Q: The target is peptide deformylase from Amedibacillus dolichus: MRPAVGIAAIQLGIPKKMLAVVVPDEEGNSQEFALANARIVSESVQLSYLKNGEGCLSVEKEHQGLVPRHARITVKAYDLLQDKEITIKASDYLAIVLQHEIDHFSGTLFYDRINQNDPWHAEKDSIIIE

The starting binder is a nanobody: QVQLQESGGGLVQPGGSLRLSCTASESSPSILAMGWYRQISGKERELVARIIPALGETDYSDSVKGRFTITRDNTKNTVYLQMNSLKRGDTAVYYCNAFLIYRGQLENIWGQGTQVTVSS

Predicted complex (target, then binder):
């Protein structure tokens, strides 16, 4: 029932390094990206987590636990909506969503990153995002 | 909410042709992928043809390559499936599918389906 905020093309059966995300900006307007060949070119040491974990359209079974993400990232990609190369500096929810979708390019799913010994463990000085 | 309007199905003899069309109902969605799947009676829905506008790419299932052609009319948010050299095995319900961004939402939309029957 949760609305999708991001998707990778492979989840639609399209074997391309392509993703789309729609997240609100600080003014409540939709911030939309459709990206090809997105790659993370820098990342923070500080981690962040969605408080209640993550889900994925292609994964029917829920996997409980915190998914460690870098709190801030810089992504380079070709923007399919603007038809040009762009650089995205992302934090907070956008950073988590982008990392989730980029993981699909290598076949990594969110639950591959959950700490199996202590699924709800958050590193000290990390950010918890509602 | 975006809806898909399909047309062009019907009854045709083996070797014949049909052209399906599918139009997204709202103006100016960003179409990321659009195309057709089909469901042969008693089987799972399967890809027939898909266009990925931003990459300039098309995908076809092996069973239709060389016989079916998908094209897009950017000005009308419409895709067409030209089906030539139809075989009895092409009999199915054909569903239009679109994955798009519209007014701040990611939407994966299906049409109601149109019957294609290949029979003498």
């Amino acid at each position: 029932m949760r609305p999708a905020v991001g998707i990778a093309a492979i989840q639609l059966g399209i074997p391309k390094k392509m993703l789309a995300v729609v997240v609100p900006d600080e003014e409540g307007n939709s911030q939309e990206f459709a990206l090809a060949n997105a790659r993370i070119v820098s990342e923070s040491v500080q981690l962040s987590y969605l408080k209640n974990g993550e889900g994925c359209l292609s994964v029917e079974k829920e996997h409980q636990g915190l998914v460690p993400r870098h709190a801030r990232i810089t992504v380079k990609a070709y923007d399919l909506l603007q038809d040009k190369e762009i650089t995205i500096k992302a934090s907070d929810y956008l950073a988590i969503v982008l990392q989730h979708e980029i993981d699909h390019f290598s076949g990594t799913l969110f639950y591959d990153r959950i700490n199996q010994n202590d699924p709800w463990h958050a590193e000290k000085d990390s950010i918890i995002i509602e | 909410q975006v809806q898909l309007q399909e047309s062009g199905g019907g009854l045709v003899q083996p070797g014949g042709s049909l052209r399906l069309s599918c139009t997204a109902s709202e103006s100016s969605p960003s179409i990321l992928a659009m195309g057709w799947y089909r469901q042969i009676s008693g089987k799972e829905r399967e890809l027939v043809a898909r266009i990925i506008p931003a990459l300039g790419e098309t995908d076809y299932s092996d069973s239709v390559k060389g016989r079916f052609t998908i094209t897009r009319d950017n000005t009308k948010n419409t895709v067409y499936l030209q089906m030539n050299s139809l075989k009895r095995g092409d009999t199915a319900v054909y569903y239009c599918n679109a994955f798009l961004i519209y007014r701040g939402q990611l939407e994966n939309i299906w049409g109601q389906g149109t019957q294609v029957t290949v029979s003498s």

How does it sit on the target?

A: In its CDR2, Arg50 hydrogen-bonds to the backbone of target Gly13, Ile52 and Leu55 rest on target Met18, and Glu57 forms a salt bridge with target Lys16. In CDR3, Phe99, Ile101 and Leu106 cover a mostly nonpolar patch including target Ile7, Leu12 and Val22. Numbering is sequential along each chain, with no antibody scheme. All structures and effects on binding here come from computation rather than experiment.

Q: What happens with Leu55 to Tyr plus Ile101 to Lys?

A: Leu55 touches target Lys16 and Met18, and Ile101 touches target Val22 and Glu32. Predicted affinity decreases sharply, and no reliable pose emerges. Burying a lysine may be costly, but either mutation could be responsible.

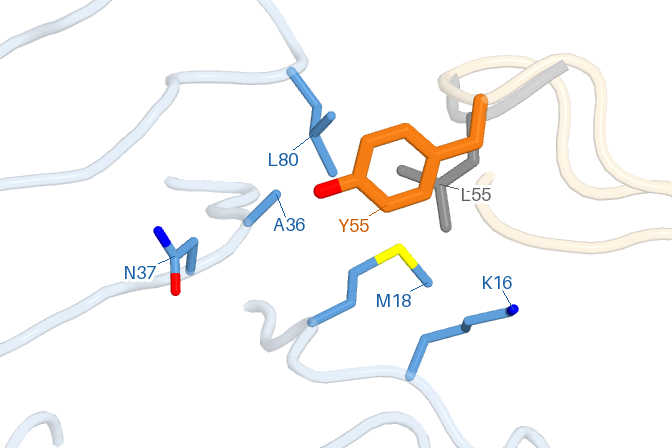
Leu55 (gray) to Tyr (orange), overlaid on the earlier pose near target Lys16 and Met18 (blue). Each close-up shows one of several predicted models, with close polar atoms joined by dashes; only those that persist from model to model count as bonds in the text.

Q: And Leu32 to Ala, in CDR1?

A: Leu32 only grazes target Met18, Ala20 and Ala34. The mutant scores below the starting design and cannot be placed confidently. Leucine may fill space that alanine leaves empty.

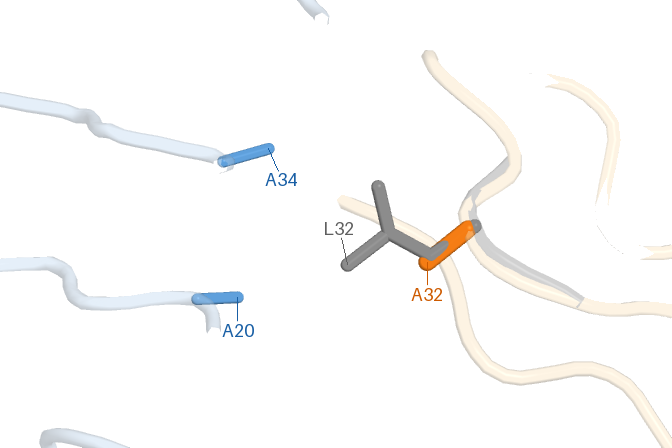
Leu32 to Ala, overlaid on the earlier pose near target Ala20 and Ala34.

Q: What about Leu106 to Val?

A: Leu106 lies against target Val5, Gly6 and Val22. Computed binding goes up greatly, making this the best design so far. Val106 meets target Ile7, Ala20, Val21 and Val22, while Asp59 gains a salt bridge to target Lys16 and Phe99 reaches target Ala9. The shorter, beta-branched side chain probably seats better against the target's strands.

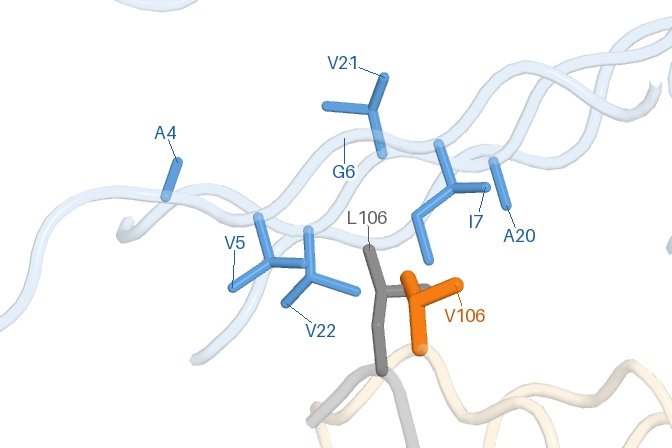
Leu106 to Val, with target Ile7, Ala20 and Val22.

Q: Building on that, Glu57 to Asp with Val106 to Ile?

A: Glu57 pairs with target Lys16, and Val106 sits on those strands. The mutant ranks better, and both mutations carry forward. Asp57 keeps the salt bridge, and Ile106 adds target Gly6 to valine's contacts. Extra reach with the same branching may help, though neither mutation is isolated.

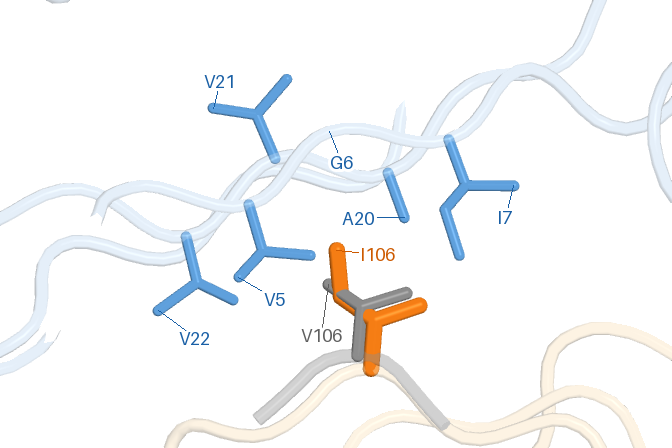
Val106 to Ile, with target Gly6, Ile7 and Val21.

Q: How does Ile106 to Met fare?

A: Ile106 spans target Gly6, Ile7 and Ala20 through Val22. Methionine is far inferior by the score. It reaches target Ala4 and Val5 but loses Val21, suggesting that a long, flexible chain fits this site poorly.

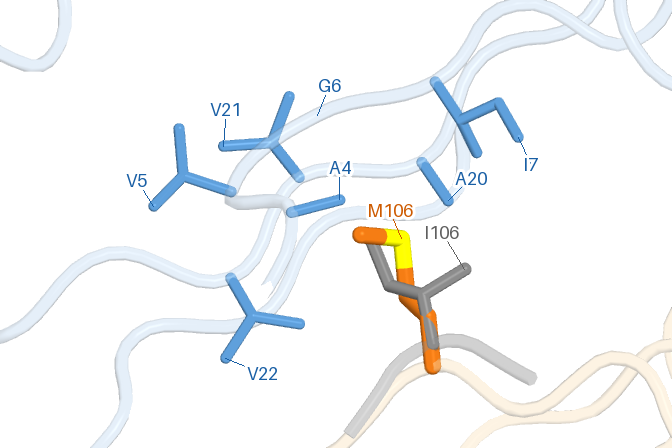
Ile106 to Met, with target Ala4, Val5 and Val21.

Q: Ala54 to Pro, together with Asn108 to His?

A: Ala54 contacts target Leu80, and Asn108 contacts target Leu12. Computed binding goes down steeply. Both contacts survive, but Asp59 loses its salt bridge and Phe99 loses target Ala20. One mutation or both may shift how the loops sit.

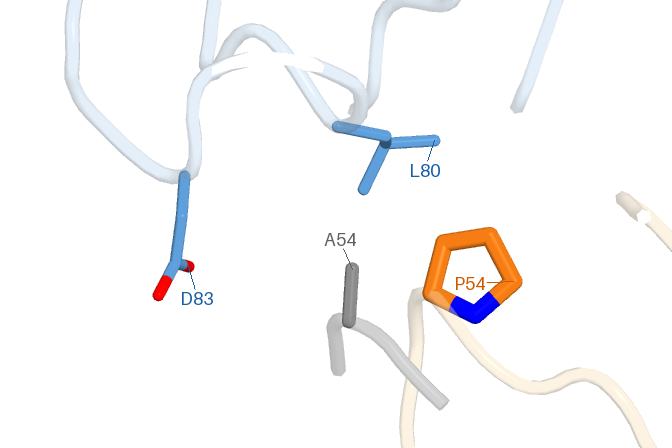
Ala54 to Pro, near target Leu80 and Asp83.

Q: Suppose Ile101 and Arg103 both change to Tyr?

A: Ile101 rests on target Ala20 and Glu32, and Arg103 just brushes that glutamate. This mutant ranks far worse, with no dependable pose. A ring may crowd position 101, though the two effects cannot be separated.

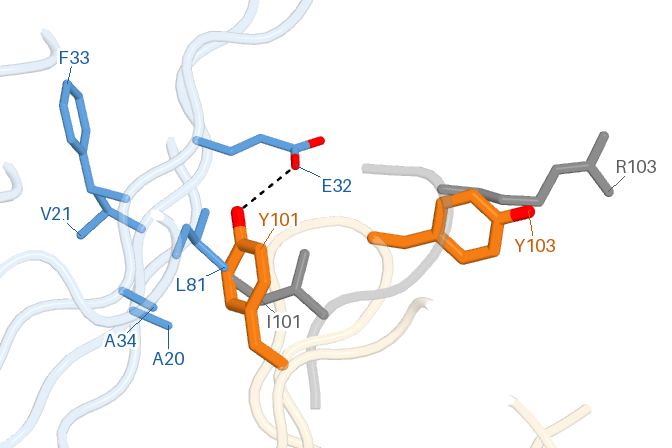
Ile101 to Tyr and Arg103 to Tyr, near target Ala20 and Glu32.

Q: What about Leu55 to Tyr with Ile106 to Trp?

A: Leu55 now touches target Ala36, Tyr78 and Leu80, while Ile106 occupies its strand site. Predicted affinity decreases greatly. Tyr55 and Trp106 hydrogen-bond to the target backbone at Lys17 and Ala4, respectively, but position 106 loses target Gly6, Val21 and Val22. The new bonds apparently cannot replace close packing.

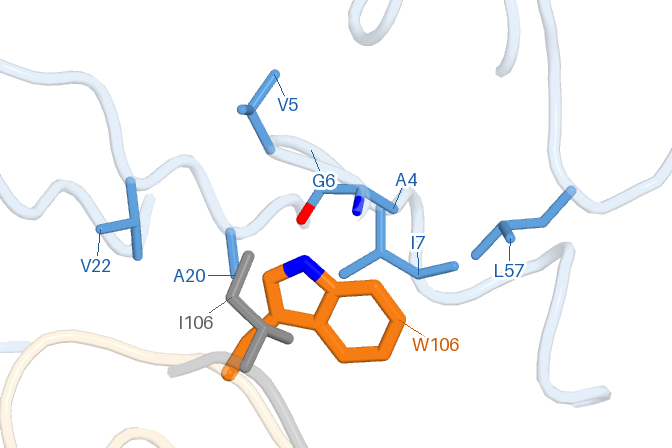
Ile106 to Trp, with target Ala4, Ile7 and Leu57.

Q: And Phe99 to Pro?

A: Phe99 covers target Ala9, Leu12, Ile14 and Ala20. The mutant scores far below the best design so far, and its placement is uncertain. Proline probably leaves that nonpolar surface uncovered and may distort the binder's backbone.

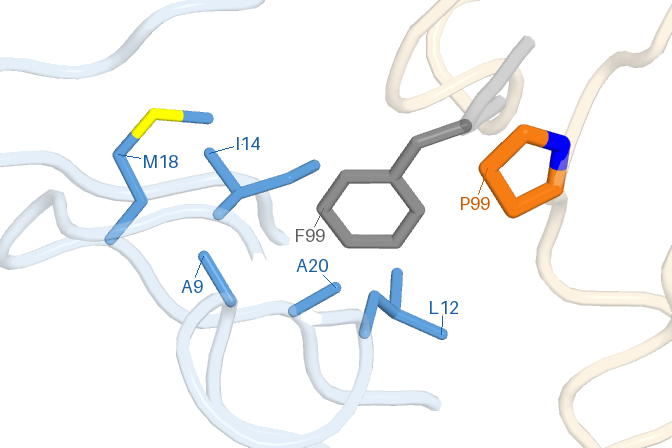
Phe99 to Pro, with target Ala9, Leu12 and Ile14.

Q: What comes of Ala54 to Gly plus Thr58 to Ile?

A: Ala54 leans on target Leu80, while Thr58 has no lasting target contact. Predicted affinity increases, and this becomes the best design so far. Gly54 only skims target Tyr78, Leu80 and Asp83, and Ile58 finds no steady partner, so contacts do not explain the gain.

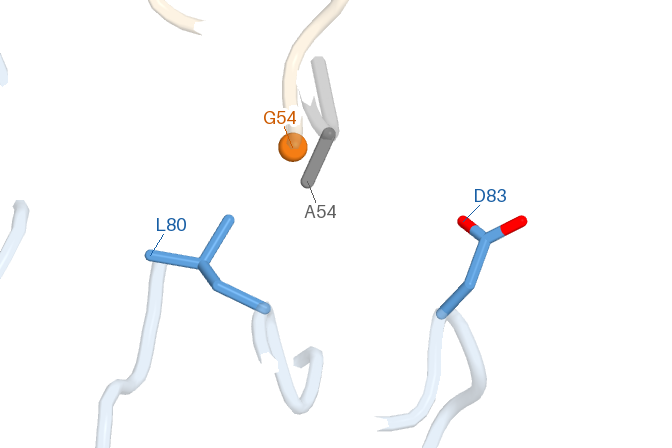
Ala54 to Gly, near target Leu80 and Asp83.

Q: What if Ile58 returns to Thr, and Ile106 to Leu?

A: Of the two, only Ile106 consistently touches the target, along its strands. The mutant ranks much worse. Leu106 misses target Val21, and Ile101 loses target Ala20. That fits a preference for beta branching at 106, although position 58 may contribute.

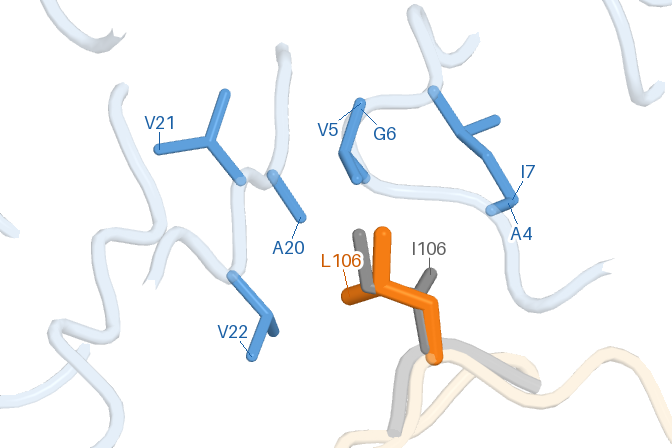
Ile106 to Leu, with target Ala20, Val21 and Val22.

Q: How about Ile101 to Glu with Asn108 to Leu?

A: Ile101 meets target Ala20 and Glu32, and Asn108 meets target Leu12. Computed binding goes down sharply, leaving no trustworthy pose. Repulsion between Glu101 and target Glu32 is plausible, but Leu108 could also hurt.

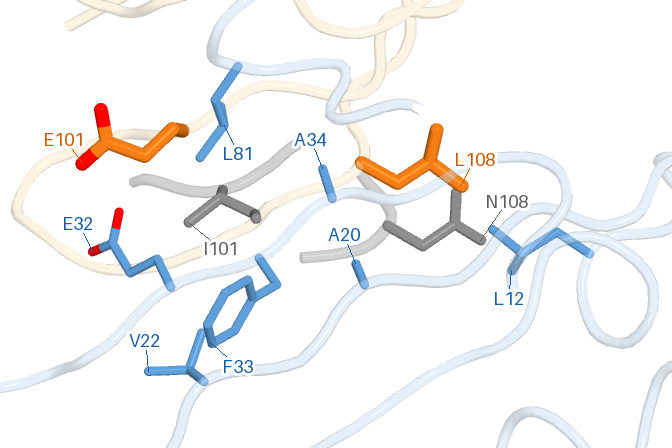
Ile101 to Glu and Asn108 to Leu, with target Leu12, Ala20 and Glu32.

Q: Ser28 to Asn, along with Glu107 to Leu?

A: Neither original residue has a steady target contact. Predicted affinity is about unchanged, and the mutations are not kept. The replacements make no steady contact either, which likely explains the indifference.

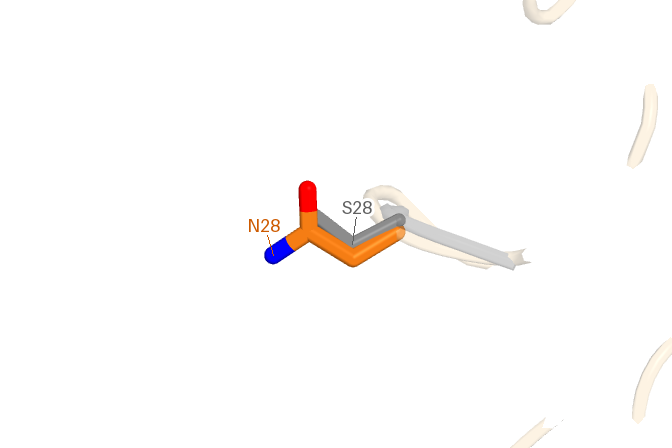
Ser28 to Asn, with no target residue close enough to draw.

Q: What does Gly54 to Pro do alone?

A: Gly54 lightly touches target Tyr78, Leu80 and Asp83. The mutant is inferior by the score. Pro54 does settle against target Leu80, so its rigid backbone may cost more than that contact repays.

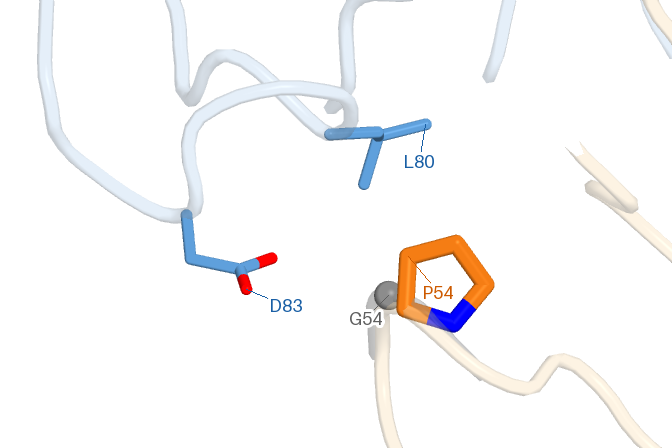
Gly54 to Pro, near target Leu80 and Asp83.

Q: And Arg50 to Leu with Ile106 to Tyr?

A: Arg50 lies on target Ile14, and Ile106 on the strands. This pair scores far below the best design so far. Leu50 hardly reaches target Ile14. Tyr106 hydrogen-bonds to the backbone of target Ala4 and Gly6 but gives up Val21 and Val22. Lost packing at either position could be the cause.

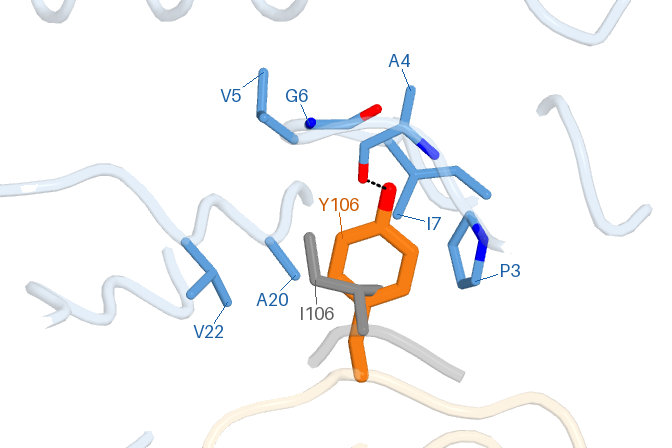
Ile106 to Tyr, with target Ala4, Gly6 and Val22.

Q: What about Arg50 to Tyr plus Gly104 to Val?

A: Arg50 contacts target Ile14, and the Gly104 backbone hydrogen-bonds to target Glu32. Predicted affinity decreases steeply. Tyr50 keeps its contact, but Val104 touches target Ser30 instead of making that bond, and Asp59 loses its salt bridge. Valine may disturb a turn that suits glycine, though Tyr50 could share the blame.

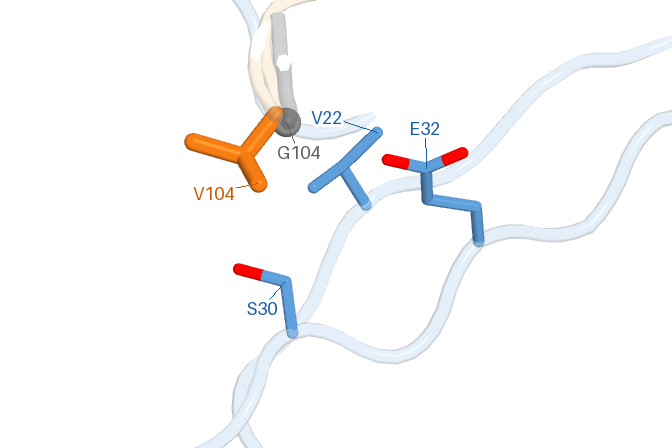
Gly104 to Val, near target Ser30 and Glu32.

Q: Leu32 to Phe, combined with Ile101 to Val?

A: Leu32 sits against target Ala34, and Ile101 against target Ala20 and Glu32. The mutant ranks far worse and has no convincing pose. Phenylalanine may crowd its site, or valine may underfill the other.

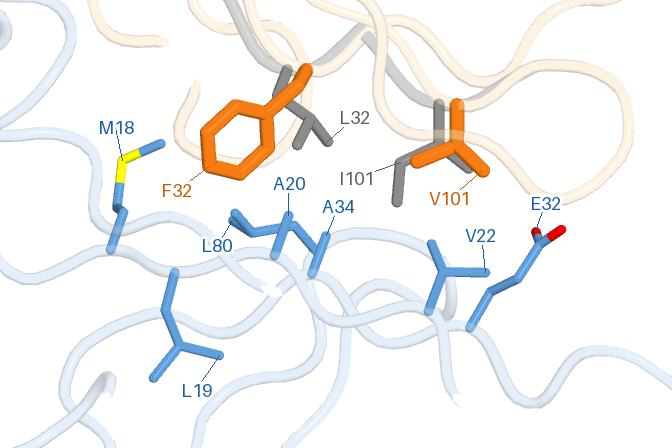
Leu32 to Phe and Ile101 to Val, with target Ala20, Glu32 and Ala34.

Q: And Ile52 to Thr?

A: Ile52 touches target Lys16 and Met18. Computed binding stays about level, so isoleucine remains. Thr52 keeps only target Met18, which Phe99 now contacts too, perhaps offsetting the loss.

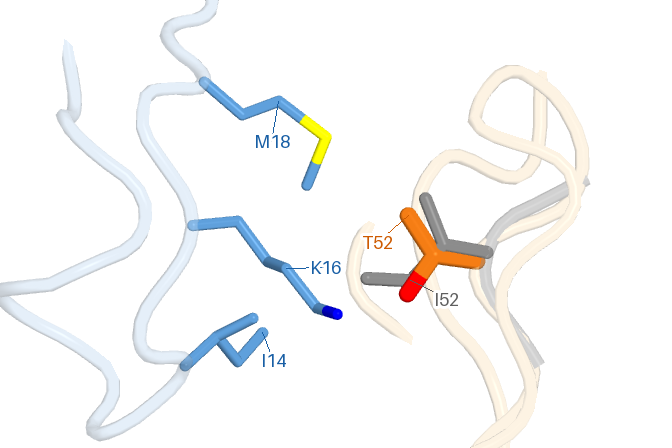
Ile52 to Thr, with target Ile14, Lys16 and Met18.

Q: Which design is best overall?

A: It carries Ala54 to Gly, Glu57 to Asp, Thr58 to Ile and Leu106 to Ile, and ranks far better than the start, with a confidently predicted interface.

Its sequence is: QVQLQESGGGLVQPGGSLRLSCTASESSPSILAMGWYRQISGKERELVARIIPGLGDIDYSDSVKGRFTITRDNTKNTVYLQMNSLKRGDTAVYYCNAFLIYRGQIENIWGQGTQVTVSS

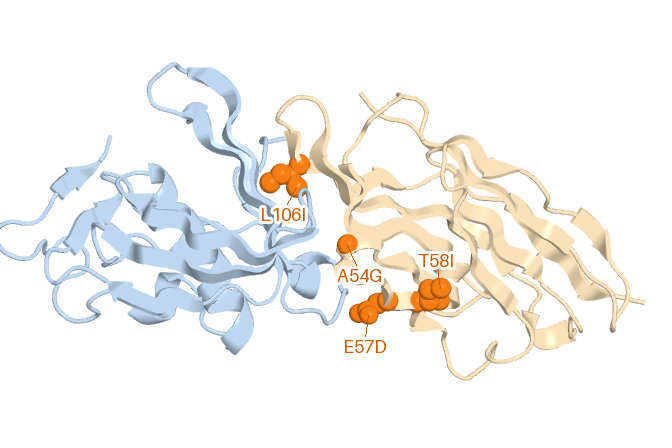
The final complex, with the target pale blue, the binder pale orange and side chains that differ from the start as orange spheres.

Q: What does this target want from a binder?

A: The predictions favor closely fitted nonpolar side chains in CDR3. Position 106 does best with beta-branched isoleucine or valine against target Ile7 and Ala20 through Val22. Phe99 supplies a broad ring over target Ala9, Leu12 and Ile14, while Ile101 and the Gly104 backbone meet target Glu32. Around them, the favored design keeps Leu32 on target Ala34, Arg50 on target Ile14, Leu55 on target Met18 and Leu80, and acidic Asp57 and Asp59 beside target Lys16.

The predictions disfavor proline at 54 or 99, alanine at 32, and leucine or methionine at 106. Aromatics at 106 and replacements at 50, 55, 101, 104 or 108 also look risky, though that evidence comes only from paired mutations. Avoid trading snug packing on the target's strands for extra bulk or new hydrogen bonds.